# Mutating an antibody Fv against a DUF6916 protein

The target is a DUF6916 domain-containing protein from Undibacterium.

Target sequence: MTISLSLFQAHTGSCFDIFFDNQQQLRLQLQEVSQKPCEPGYQAFSLLFFCDGIYQLEQNTYPLQHPELGENMIFLVPVAQQGTGVLYQATYYIKAE

Starting Fv, with each chain numbered sequentially: VH: EVQLLESGGGLEQPGGSLRLSCVVSGFTLRGAFMNWVRQAPGKGLEWVAIILGDGDKTYHADSVKGRFTISRDDSKNTLFLQMNNLRAEDTAVYYCTTELFGRRGGDQDFWGQGTLVTVSS VL: DIVMTQSPLSLPVSPGEPASISCRSTQSLLSNGLIALDWYLQKPGQSPQLLIYLASKRASGVPDRFSGSGSGTYFTLKISRVEAEDFGVYYCVQSLHFPRTFGQGTKLEIK

Here is the predicted structure of the unmutated complex.
């Protein structure tokens, strides 16, 4: 699946899953899609995911699964705690379509 | 608390080299848009370079292109500016600064205190 | 390169008076519904601090006496009543294109 601002904006609030080989999974909620002005022909935006629970992901690229968007390899950076969970951010500066 | 601390400035001769560092604490550097901005003594602000968060894409001002290289070391949470073939007009205070958006403070940015680079014979 | 031109370059004011600073760009700063124009204040001996982003939004902790307006190529920063802590040099900057470019600065100084 191709990452784009409009596709992720349309799915704000929805959940993505990471499946691990031991049949465990983590569920991340896309809480926010933020954009920044940038040169024409480009899009600059960030994705903010929330994952509740005691496990914290290290910053890395993960295969996030979504029922409509399919699999997306997304580099996640832990940026804050929220309640008992963690907020993760992915940031993009890519050509617009 | 977010802090940016520049170091590595000093006196150098034309044609020489310096490497500036910006140690970041209070947030993870990787994924952030980071800039170097300079200010010659008694003058205004001049943008020098940016490194984008994803994919390590970089842009440099024409005045430094080919001579300066912005980079980062994620394991040390540190931003760098490699400055080669220095010229007198590179004399300035160099600031590292964030270009944030979204939850990480789009209504706020952070600046270091600056490090002075002097290029003279 | 986008050239940013500020006016005036020096603005003497007395505390309690209003102040207005303008900034012009050689190209529109509107893209994707957002305006890539920010305002900074640099007080003597300090690093710049963000006042206004996206032309009109106040940064965190900035008092409501500061307001920004404008679109396209002409922008204004207004201070409704200048306070002692407001003196320093004001810069506009565009963040739409590379290179990022600053205005020359406007020195707000005691009359």
């Amino acid at each position: 699946m191709t990452i784009s601002l409009s596709l992720f904006q349309a799915h704000t609030g929805s959940c993505f899953d990471i499946f691990f080989d031991n049949q465990q999974q983590l569920r991340l909620q896309l809480q926010e899609v933020s954009q920044k002005p940038c040169e024409p022909g480009y899009q600059a935006f960030s994705l903010l995911f929330f994952c509740d629970g005691i496990y914290q992901l290290e910053q890395n690229t993960y295969p996030l699964q979504h029922p409509e968007l399919g699999e997306n390899m997304i580099f996640l950076v832990p940026v804050a705690q929220q309640g008992t969970g963690v907020l993760y951010q992915a940031t993009y500066y890519i050509k617009a379509e | 608390e977010v802090q940016l601390l520049e170091s590595g400035g000093g006196l150098e001769q034309p044609g020489g080299s310096l490497r500036l560092s910006c140690v970041v604490s209070g947030f993870t550097l990787r994924g952030a848009f980071m800039n170097w901005v300079r200010q010659a003594p008694g003058k205004g602000l001049e943008w020098v370079a940016i490194i984008l968060g994803d994919g390590d894409k970089t842009y440099h001002a024409d005045s430094v292109k080919g001579r300066f290289t912005i980079s980062r070391d994620d394991s040390k949470n540190t931003l760098f500016l490699q400055m080669n073939n220095l010229r007198a007009e590179d004399t300035a205070v160099y600031y590292c600064t964030t270009e944030l958006f979204g939850r990480r403070g789009g209504d706020q940015d952070f600046w270091g205190q600056g490090t002075l680079v002097t290029v003279s014979s | 390169d986008i050239v940013m031109t500020q006016s005036p370059l020096s603005l003497p004011v007395s505390p309690g008076e209003p102040a207005s600073i303008s900034c012009r760009s050689t190209q529109s700063l509107l893209s994707n519904g957002l305006i890539a124009l920010d305002w900074y204040l640099q007080k003597p001996g300090q690093s710049p601090q963000l006042l206004i982003y996206l032309a009109s939004k106040r940064a965190s902790g900035v008092p409501d006496r500061f307001s920004g307006s404008g679109s396209g190529t002409y922008f204004t920063l207004k201070i409704s009543r200048v306070e002692a802590e407001d003196f320093g040099v004001y810069y506009c900057v565009q963040s739409l294109h590379f290179p990022r470019t600053f205005g020359q600065g406007t020195k707000l100084e005691i009359k």

Every structure and binding effect here is a computer prediction, with nothing measured.

## Step 1: VH D54P + VH F101I + VL H97Q

In the starting design, our first parent, VH D54 rests against target Y92, VH F101 against target K36, F45, S46 and T91, and VL H97 against target E39 and P40. With these mutations included, the binder is predicted to fall far short of the parent.

No reliable complex emerges. Proline may strain CDR-H2, or isoleucine may fit the phenylalanine site poorly, but the effects can't be separated.

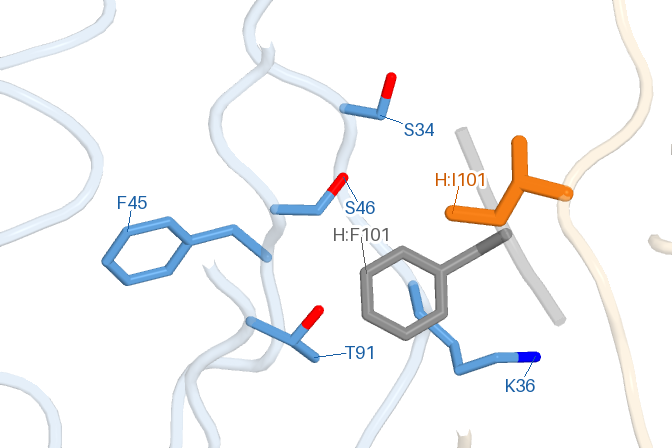
VH F101I on the parent's pose near target K36, F45, S46 and T91, with the old side chain gray, the new orange and the target blue. The close-ups each come from a single predicted structure, whose polar contacts are dashed; a bond that most other predictions lack is treated as absent in the text.

## Step 2: VL L34E

VL L34 in CDR-L1 lies against target Q35, K36 and P37. According to the prediction, glutamate makes the binder much worse at holding the target.

The model can't place this variant convincingly. A nearby lysine makes an acid tempting, but leucine probably covers the proline and neighboring nonpolar atoms, where a carboxylate would be costly to bury.

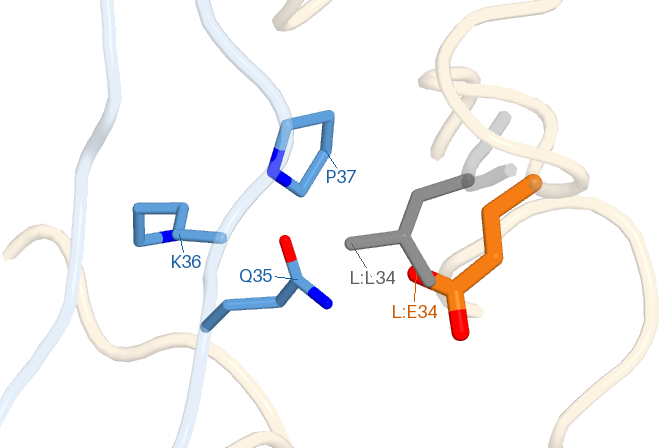
VL L34E on the parent's pose beside target Q35, K36 and P37.

## Step 3: VH R30H + VL A36S + VL L96F

VH R30 contacts target F75, and VL A36 target P37. VL L96 covers target P37 and C38 and forms a backbone-to-backbone hydrogen bond with target E39. Swapped into the parent, the trio severely impairs predicted binding.

The docking becomes uncertain. Extra polarity and bulk around the target's proline are both plausible causes.

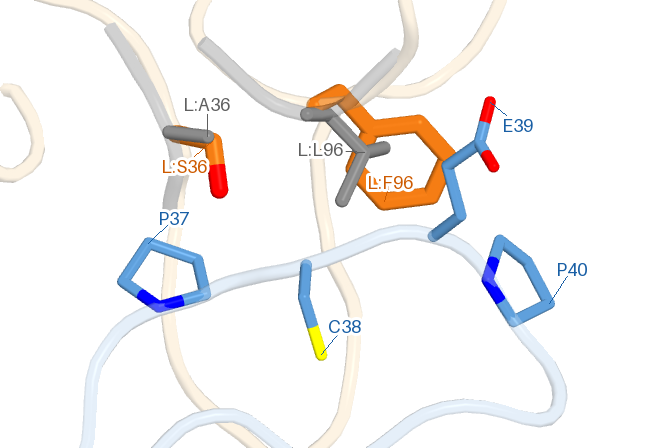
VL L96F and VL A36S on the parent's pose along target P37 to P40.

## Step 4: VH D54N + VH G102I + VL H97N

VH D54 meets target Y92, VH G102 grazes target S34 and S46, and VL H97 meets target E39 and P40. This combination is probably far looser than the parent in predicted binding.

There is no dependable pose to inspect. Isoleucine could restrict CDR-H3, though either asparagine might also be responsible.

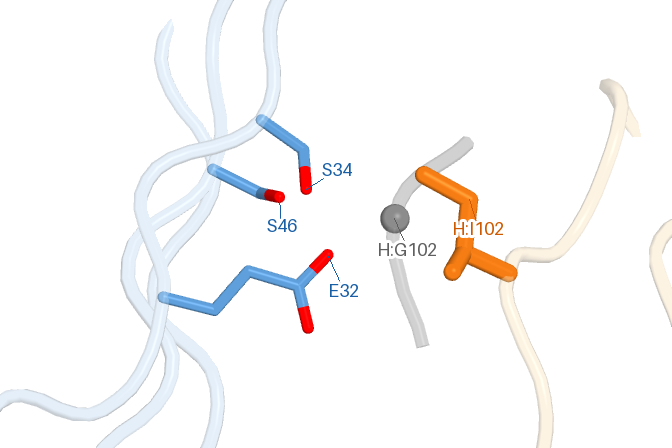
VH G102I on the parent's pose near target E32, S34 and S46.

## Step 5: VH G31S + VL L34T + VL L96A

The VH G31 backbone hydrogen-bonds to target T91, while VL L34 and VL L96 between them cover target Q35 through C38. Predicted affinity goes sharply down.

The complex is left unresolved. Shortening both leucines presumably removes hydrophobic cover from target P37.

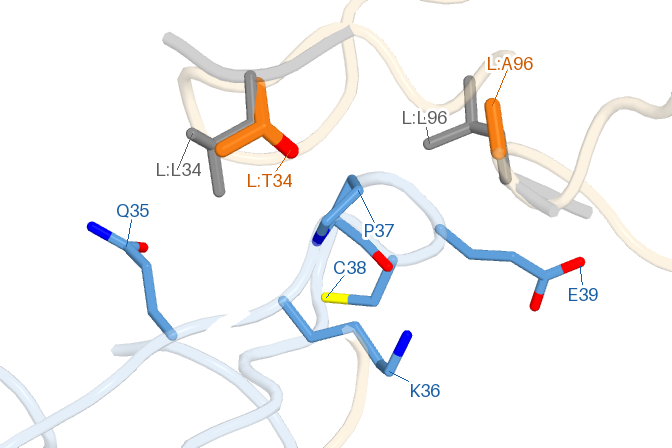
VL L34T and VL L96A on the parent's pose along target Q35 to E39.

## Step 6: VH L52I + VH F101V + VL S95Y

VH L52 leans on target Y93, VH F101 occupies the site around target K36 and F45, and VL S95 only brushes target P37. Predicted binding by this variant surpasses that of the parent, so all three mutations carry forward.

VH I52 and VH V101 keep their predecessors' partners, while VL Y95 reaches target K36 and P37. VH K57 picks up target Y42 and Y93, and VH R104 target L48, though VH G31 loses its hydrogen bond. An aromatic ring suits proline and lysine's hydrocarbon stem, making the tyrosine a plausible but unproven contributor.

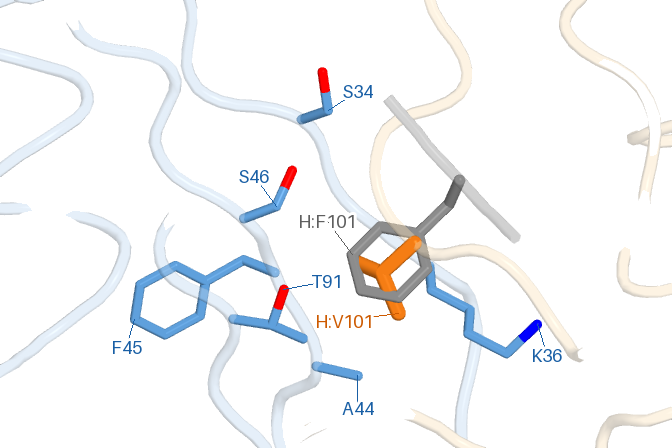
VH F101V among target K36, F45, S46 and T91.

## Step 7: VH G102S + VL L34Y + VL Y95T

VH G102 skims target S34 and S46, VL L34 contacts target Q35 and P37, and VL Y95 target K36 and P37. As long as these mutations are present, the binder is expected to badly underperform the parent.

No trustworthy arrangement appears. Threonine gives up the newly added ring, and tyrosine may be too large for the leucine's place.

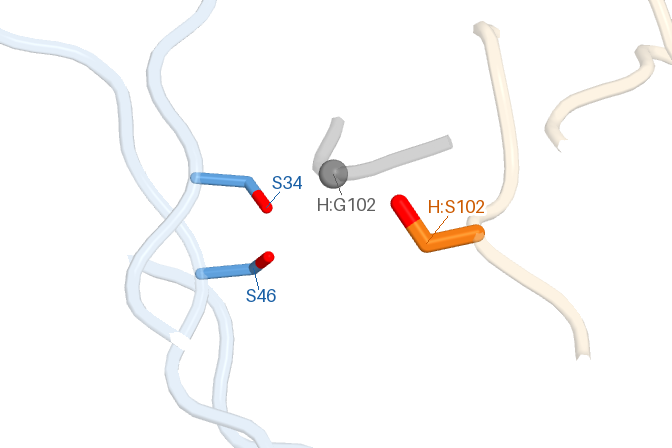
VH G102S on the parent's pose near target S34 and S46.

## Step 8: VH R30G + VH I52L + VH G102I

VH R30 sits against target F75, VH I52 against target Y93, and VH G102 lightly touches target S34 and S46. The prediction says these mutations make the binder worse at holding the target.

VH L52 still meets target Y93, but VH G30 only grazes target Q59 and V77, and VH I102 target E32, S34 and Q89. VH K57 loses both target tyrosines, and VH T28 its hydrogen bond to target Q59. New hydrogen bonds from VH T28, G31 and D74 apparently don't compensate. Since a pose survives, VH G102I alone may not explain step 4.

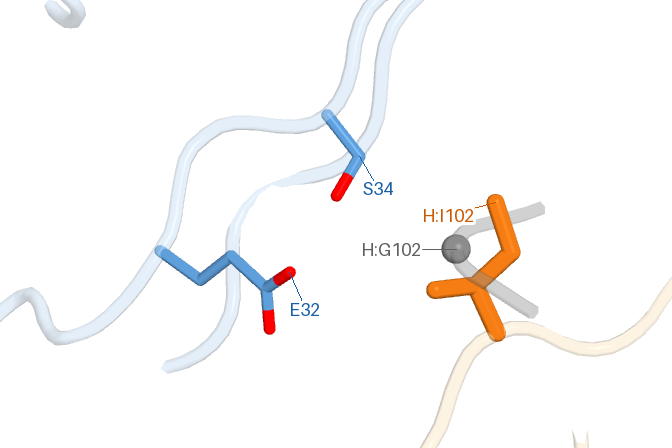
VH G102I near target E32 and S34, with the parent overlaid on the new pose.

## Step 9: VH I52D + VH E99A + VL F98N

VH I52 contacts target Y93, VH E99 forms a salt bridge with target K36, and VL F98 brushes target E39 and Y93. Put into the parent, these changes greatly weaken predicted binding.

The model finds no clear docking. Removing the lysine's charge partner and placing an acid against an aromatic ring could both hurt.

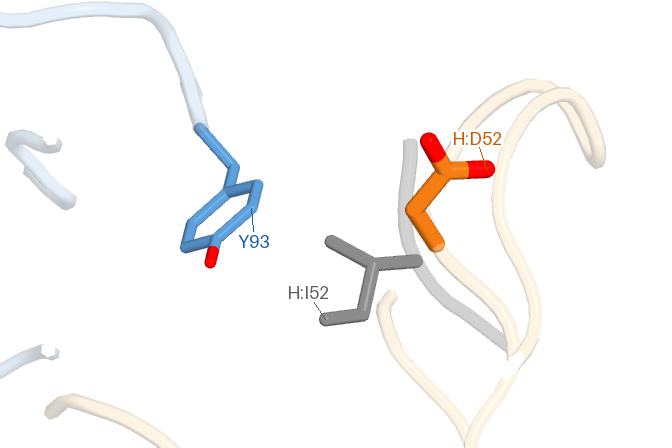
VH I52D on the parent's pose beside target Y93.

## Step 10: VH G102D + VL Y95W + VL F98N

VH G102 has only slight contact with target S34 and S46, as does VL F98 with target E39 and Y93, while VL Y95 lies on target K36 and P37. The model flags this set as probably much looser than the parent.

Its placement is unreliable. Tryptophan may overfill the tyrosine's space, but VL F98N, shared with step 9, is also a suspect.

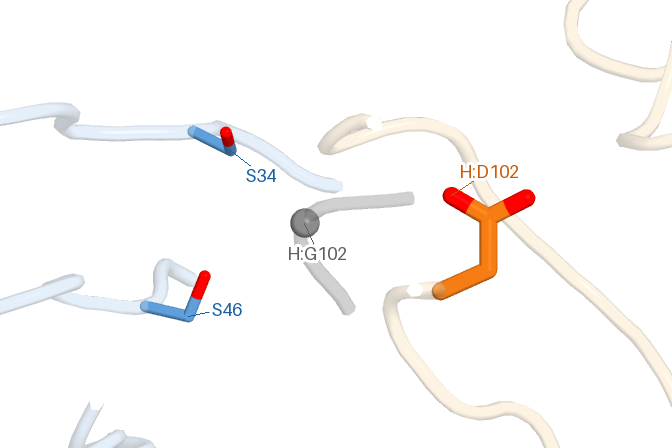
VH G102D on the parent's pose near target S34 and S46.

## Step 11: VH F33D + VH K57N + VH E99K

VH F33 bridges target K36 and Y93, VH K57 lies along target Y42 and Y93, and VH E99 pairs with target K36. Computed affinity drops steeply.

No credible complex forms. Reversing the charge probably turns attraction to the target's lysine into repulsion, and the other mutations shorten side chains that covered its tyrosines.

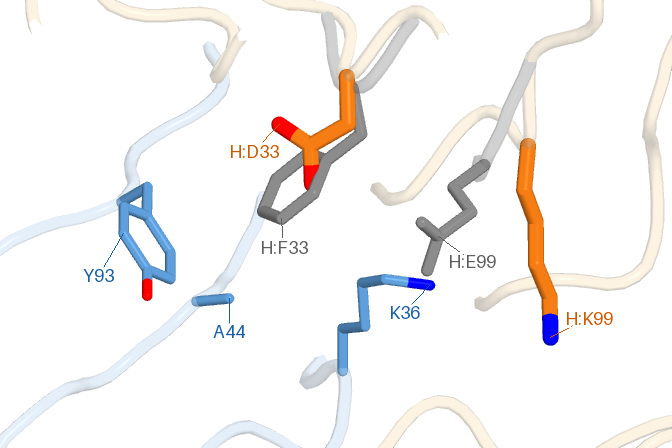
VH F33D and VH E99K on the parent's pose near target K36, A44 and Y93.

## Step 12: VH V101F + VL L30V + VL I35M

VH V101 contacts target K36, F45, S46 and T91. VL L30 has no consistent partner, and VL I35 skims target P37. Predicted binding far exceeds that of the parent, and this variant takes its place.

The restored VH F101 meets target K36, A44, F45 and S46, and its backbone hydrogen-bonds to target Q89. VH G31 regains its bond to target T91, and VH Y59 adds one to target Y93. Neither new VL residue steadily touches the target. Better filling by the ring is an appealing explanation, but the VL mutations could help by shaping CDR-L1.

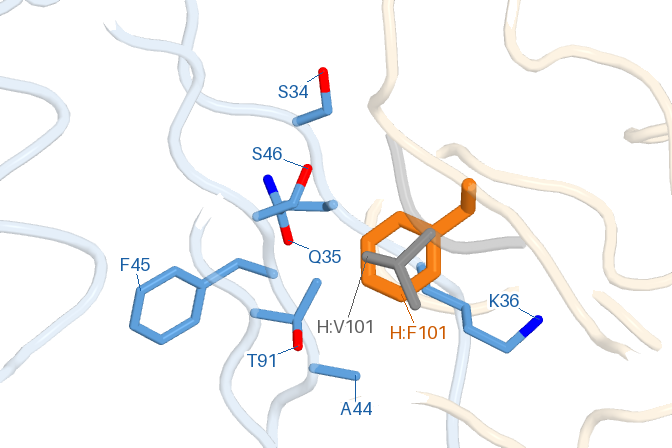
VH V101F among target K36, A44, F45 and S46.

## Step 13: VH R30G + VH G102I + VL V30N

VH R30 rests on target F75, VH G102 grazes target S34, S46 and Q89, and VL V30 makes no lasting contact. With these mutations, the binder is expected to lag far behind the parent.

VH G30 just brushes target Q59 and V77, and the other new residues find no stable partner. VH T28 loses target Q59, and VH G31 switches from target T91 to Q89. VH D54 gains target F75, and VH D74 target Q59. The resemblance to step 8 suggests that the shared VH pair shifts the binder unfavorably.

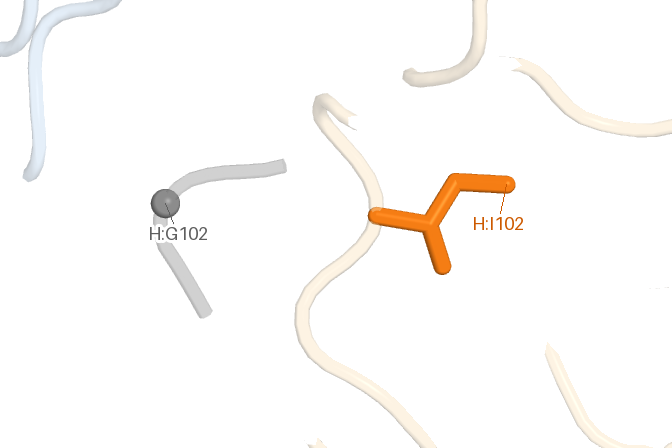
VH G102I with the parent overlaid on the new pose and no target residue close enough to draw.

## Step 14: VH F33E + VH F101L + VL A36I

VH F33 contacts target K36 and Y93, VH F101 target K36 and A44 through S46, and VL A36 target P37. By the prediction, this variant holds the target far less well.

Its binding mode is undefined. Two rings vanish from around the target's lysine, and isoleucine may crowd the proline.

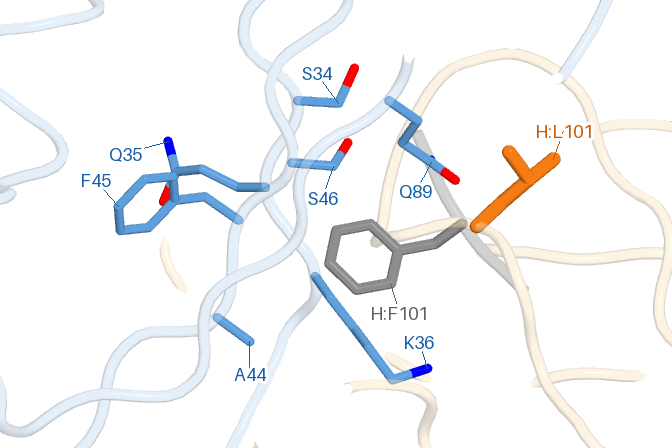
VH F101L on the parent's pose among target K36, A44, F45 and S46.

## Step 15: VL A36N

The methyl group of VL A36 sits against target P37. Swapped into the parent, asparagine strongly impairs predicted binding.

The model no longer settles on a pose. The spot probably needs something small and nonpolar, which also fits the serine and isoleucine variants, though those carried other mutations.

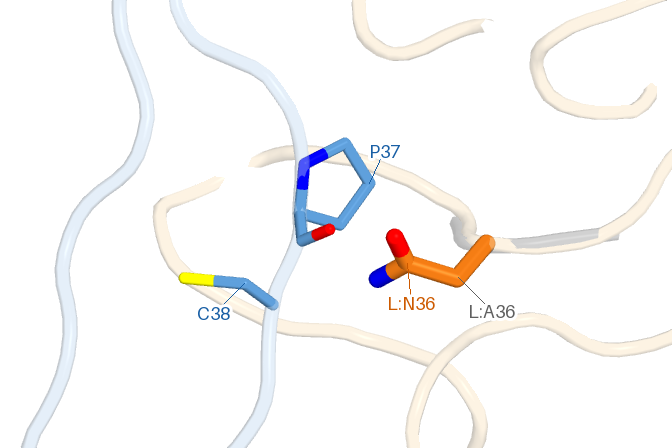
VL A36N on the parent's pose beside target P37 and C38.

## Step 16: VH F33M + VH R104L + VL L96G

VH F33 touches target K36 and Y93, VH R104 target L87, and VL L96 target P37, C38 and the E39 backbone. These mutations come out as probably far looser in the model.

No firm pose supports a contact comparison. Glycine strips cover from the target's loop and methionine gives up a flat ring, but neither is tested alone.

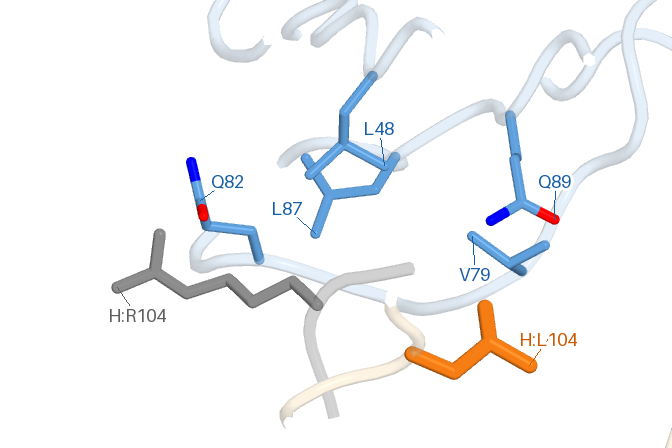
VH R104L near target L48, V79, L87 and Q89.

## Step 17: VL S31Y

VL S31 makes only glancing contact with target P37 and C38. With tyrosine there, predicted affinity goes up, and the mutation is kept.

VL Y31 lies against target K36, P37 and C38, and VL N32 gains a hydrogen bond to target Q35. The ring probably covers surface that serine left open, enough to outweigh VL R100 now approaching the like-charged target K36.

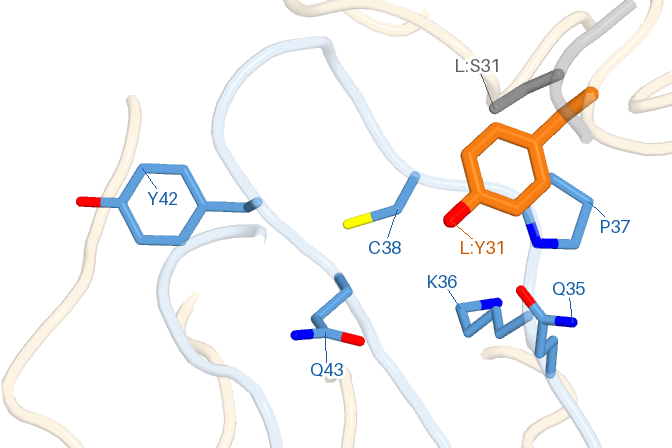
VL S31Y beside target K36, P37 and C38.

## The final design

The step 17 variant is the overall best, predicted to bind far better than the start through a confidently modelled interface. It carries VH L52I + VL L30V + VL S31Y + VL I35M + VL S95Y.

Final sequence: VH: EVQLLESGGGLEQPGGSLRLSCVVSGFTLRGAFMNWVRQAPGKGLEWVAIIIGDGDKTYHADSVKGRFTISRDDSKNTLFLQMNNLRAEDTAVYYCTTELFGRRGGDQDFWGQGTLVTVSS VL: DIVMTQSPLSLPVSPGEPASISCRSTQSLVYNGLMALDWYLQKPGQSPQLLIYLASKRASGVPDRFSGSGSGTYFTLKISRVEAEDFGVYYCVQYLHFPRTFGQGTKLEIK

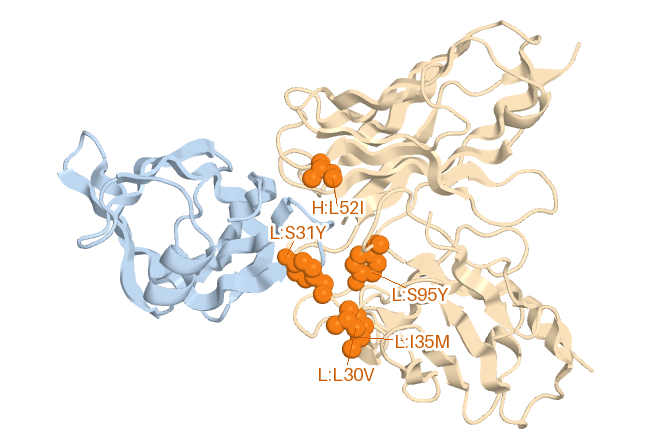
The final complex, with the target pale blue, the binder pale orange and side chains that differ from the start as orange spheres.

## What this target wants

The predictions favor surrounding target K36 and P37 with complementary side chains. The lysine gets an acid at VH 99 and aromatic rings at VH 33 and VH 101. The proline gets leucines at VL 34 and VL 96, a small alanine at VL 36, and tyrosines at VL 31 and VL 95. Of the gains, only VL S31Y is demonstrated in isolation.

Further out, the favored designs keep an aliphatic residue at VH 52 against target Y93, long side chains at VH 57 and VH 30 against the target's aromatics, and VH R103 paired with target E32.

The clearest things to avoid are an acid at VL 34 and a larger, polar residue at VL 36. On weaker evidence from combined mutations, the predictions also disfavor shrinking VL L96, replacing VH F33, removing the charge partner of target K36, or adding a side chain at VH G102.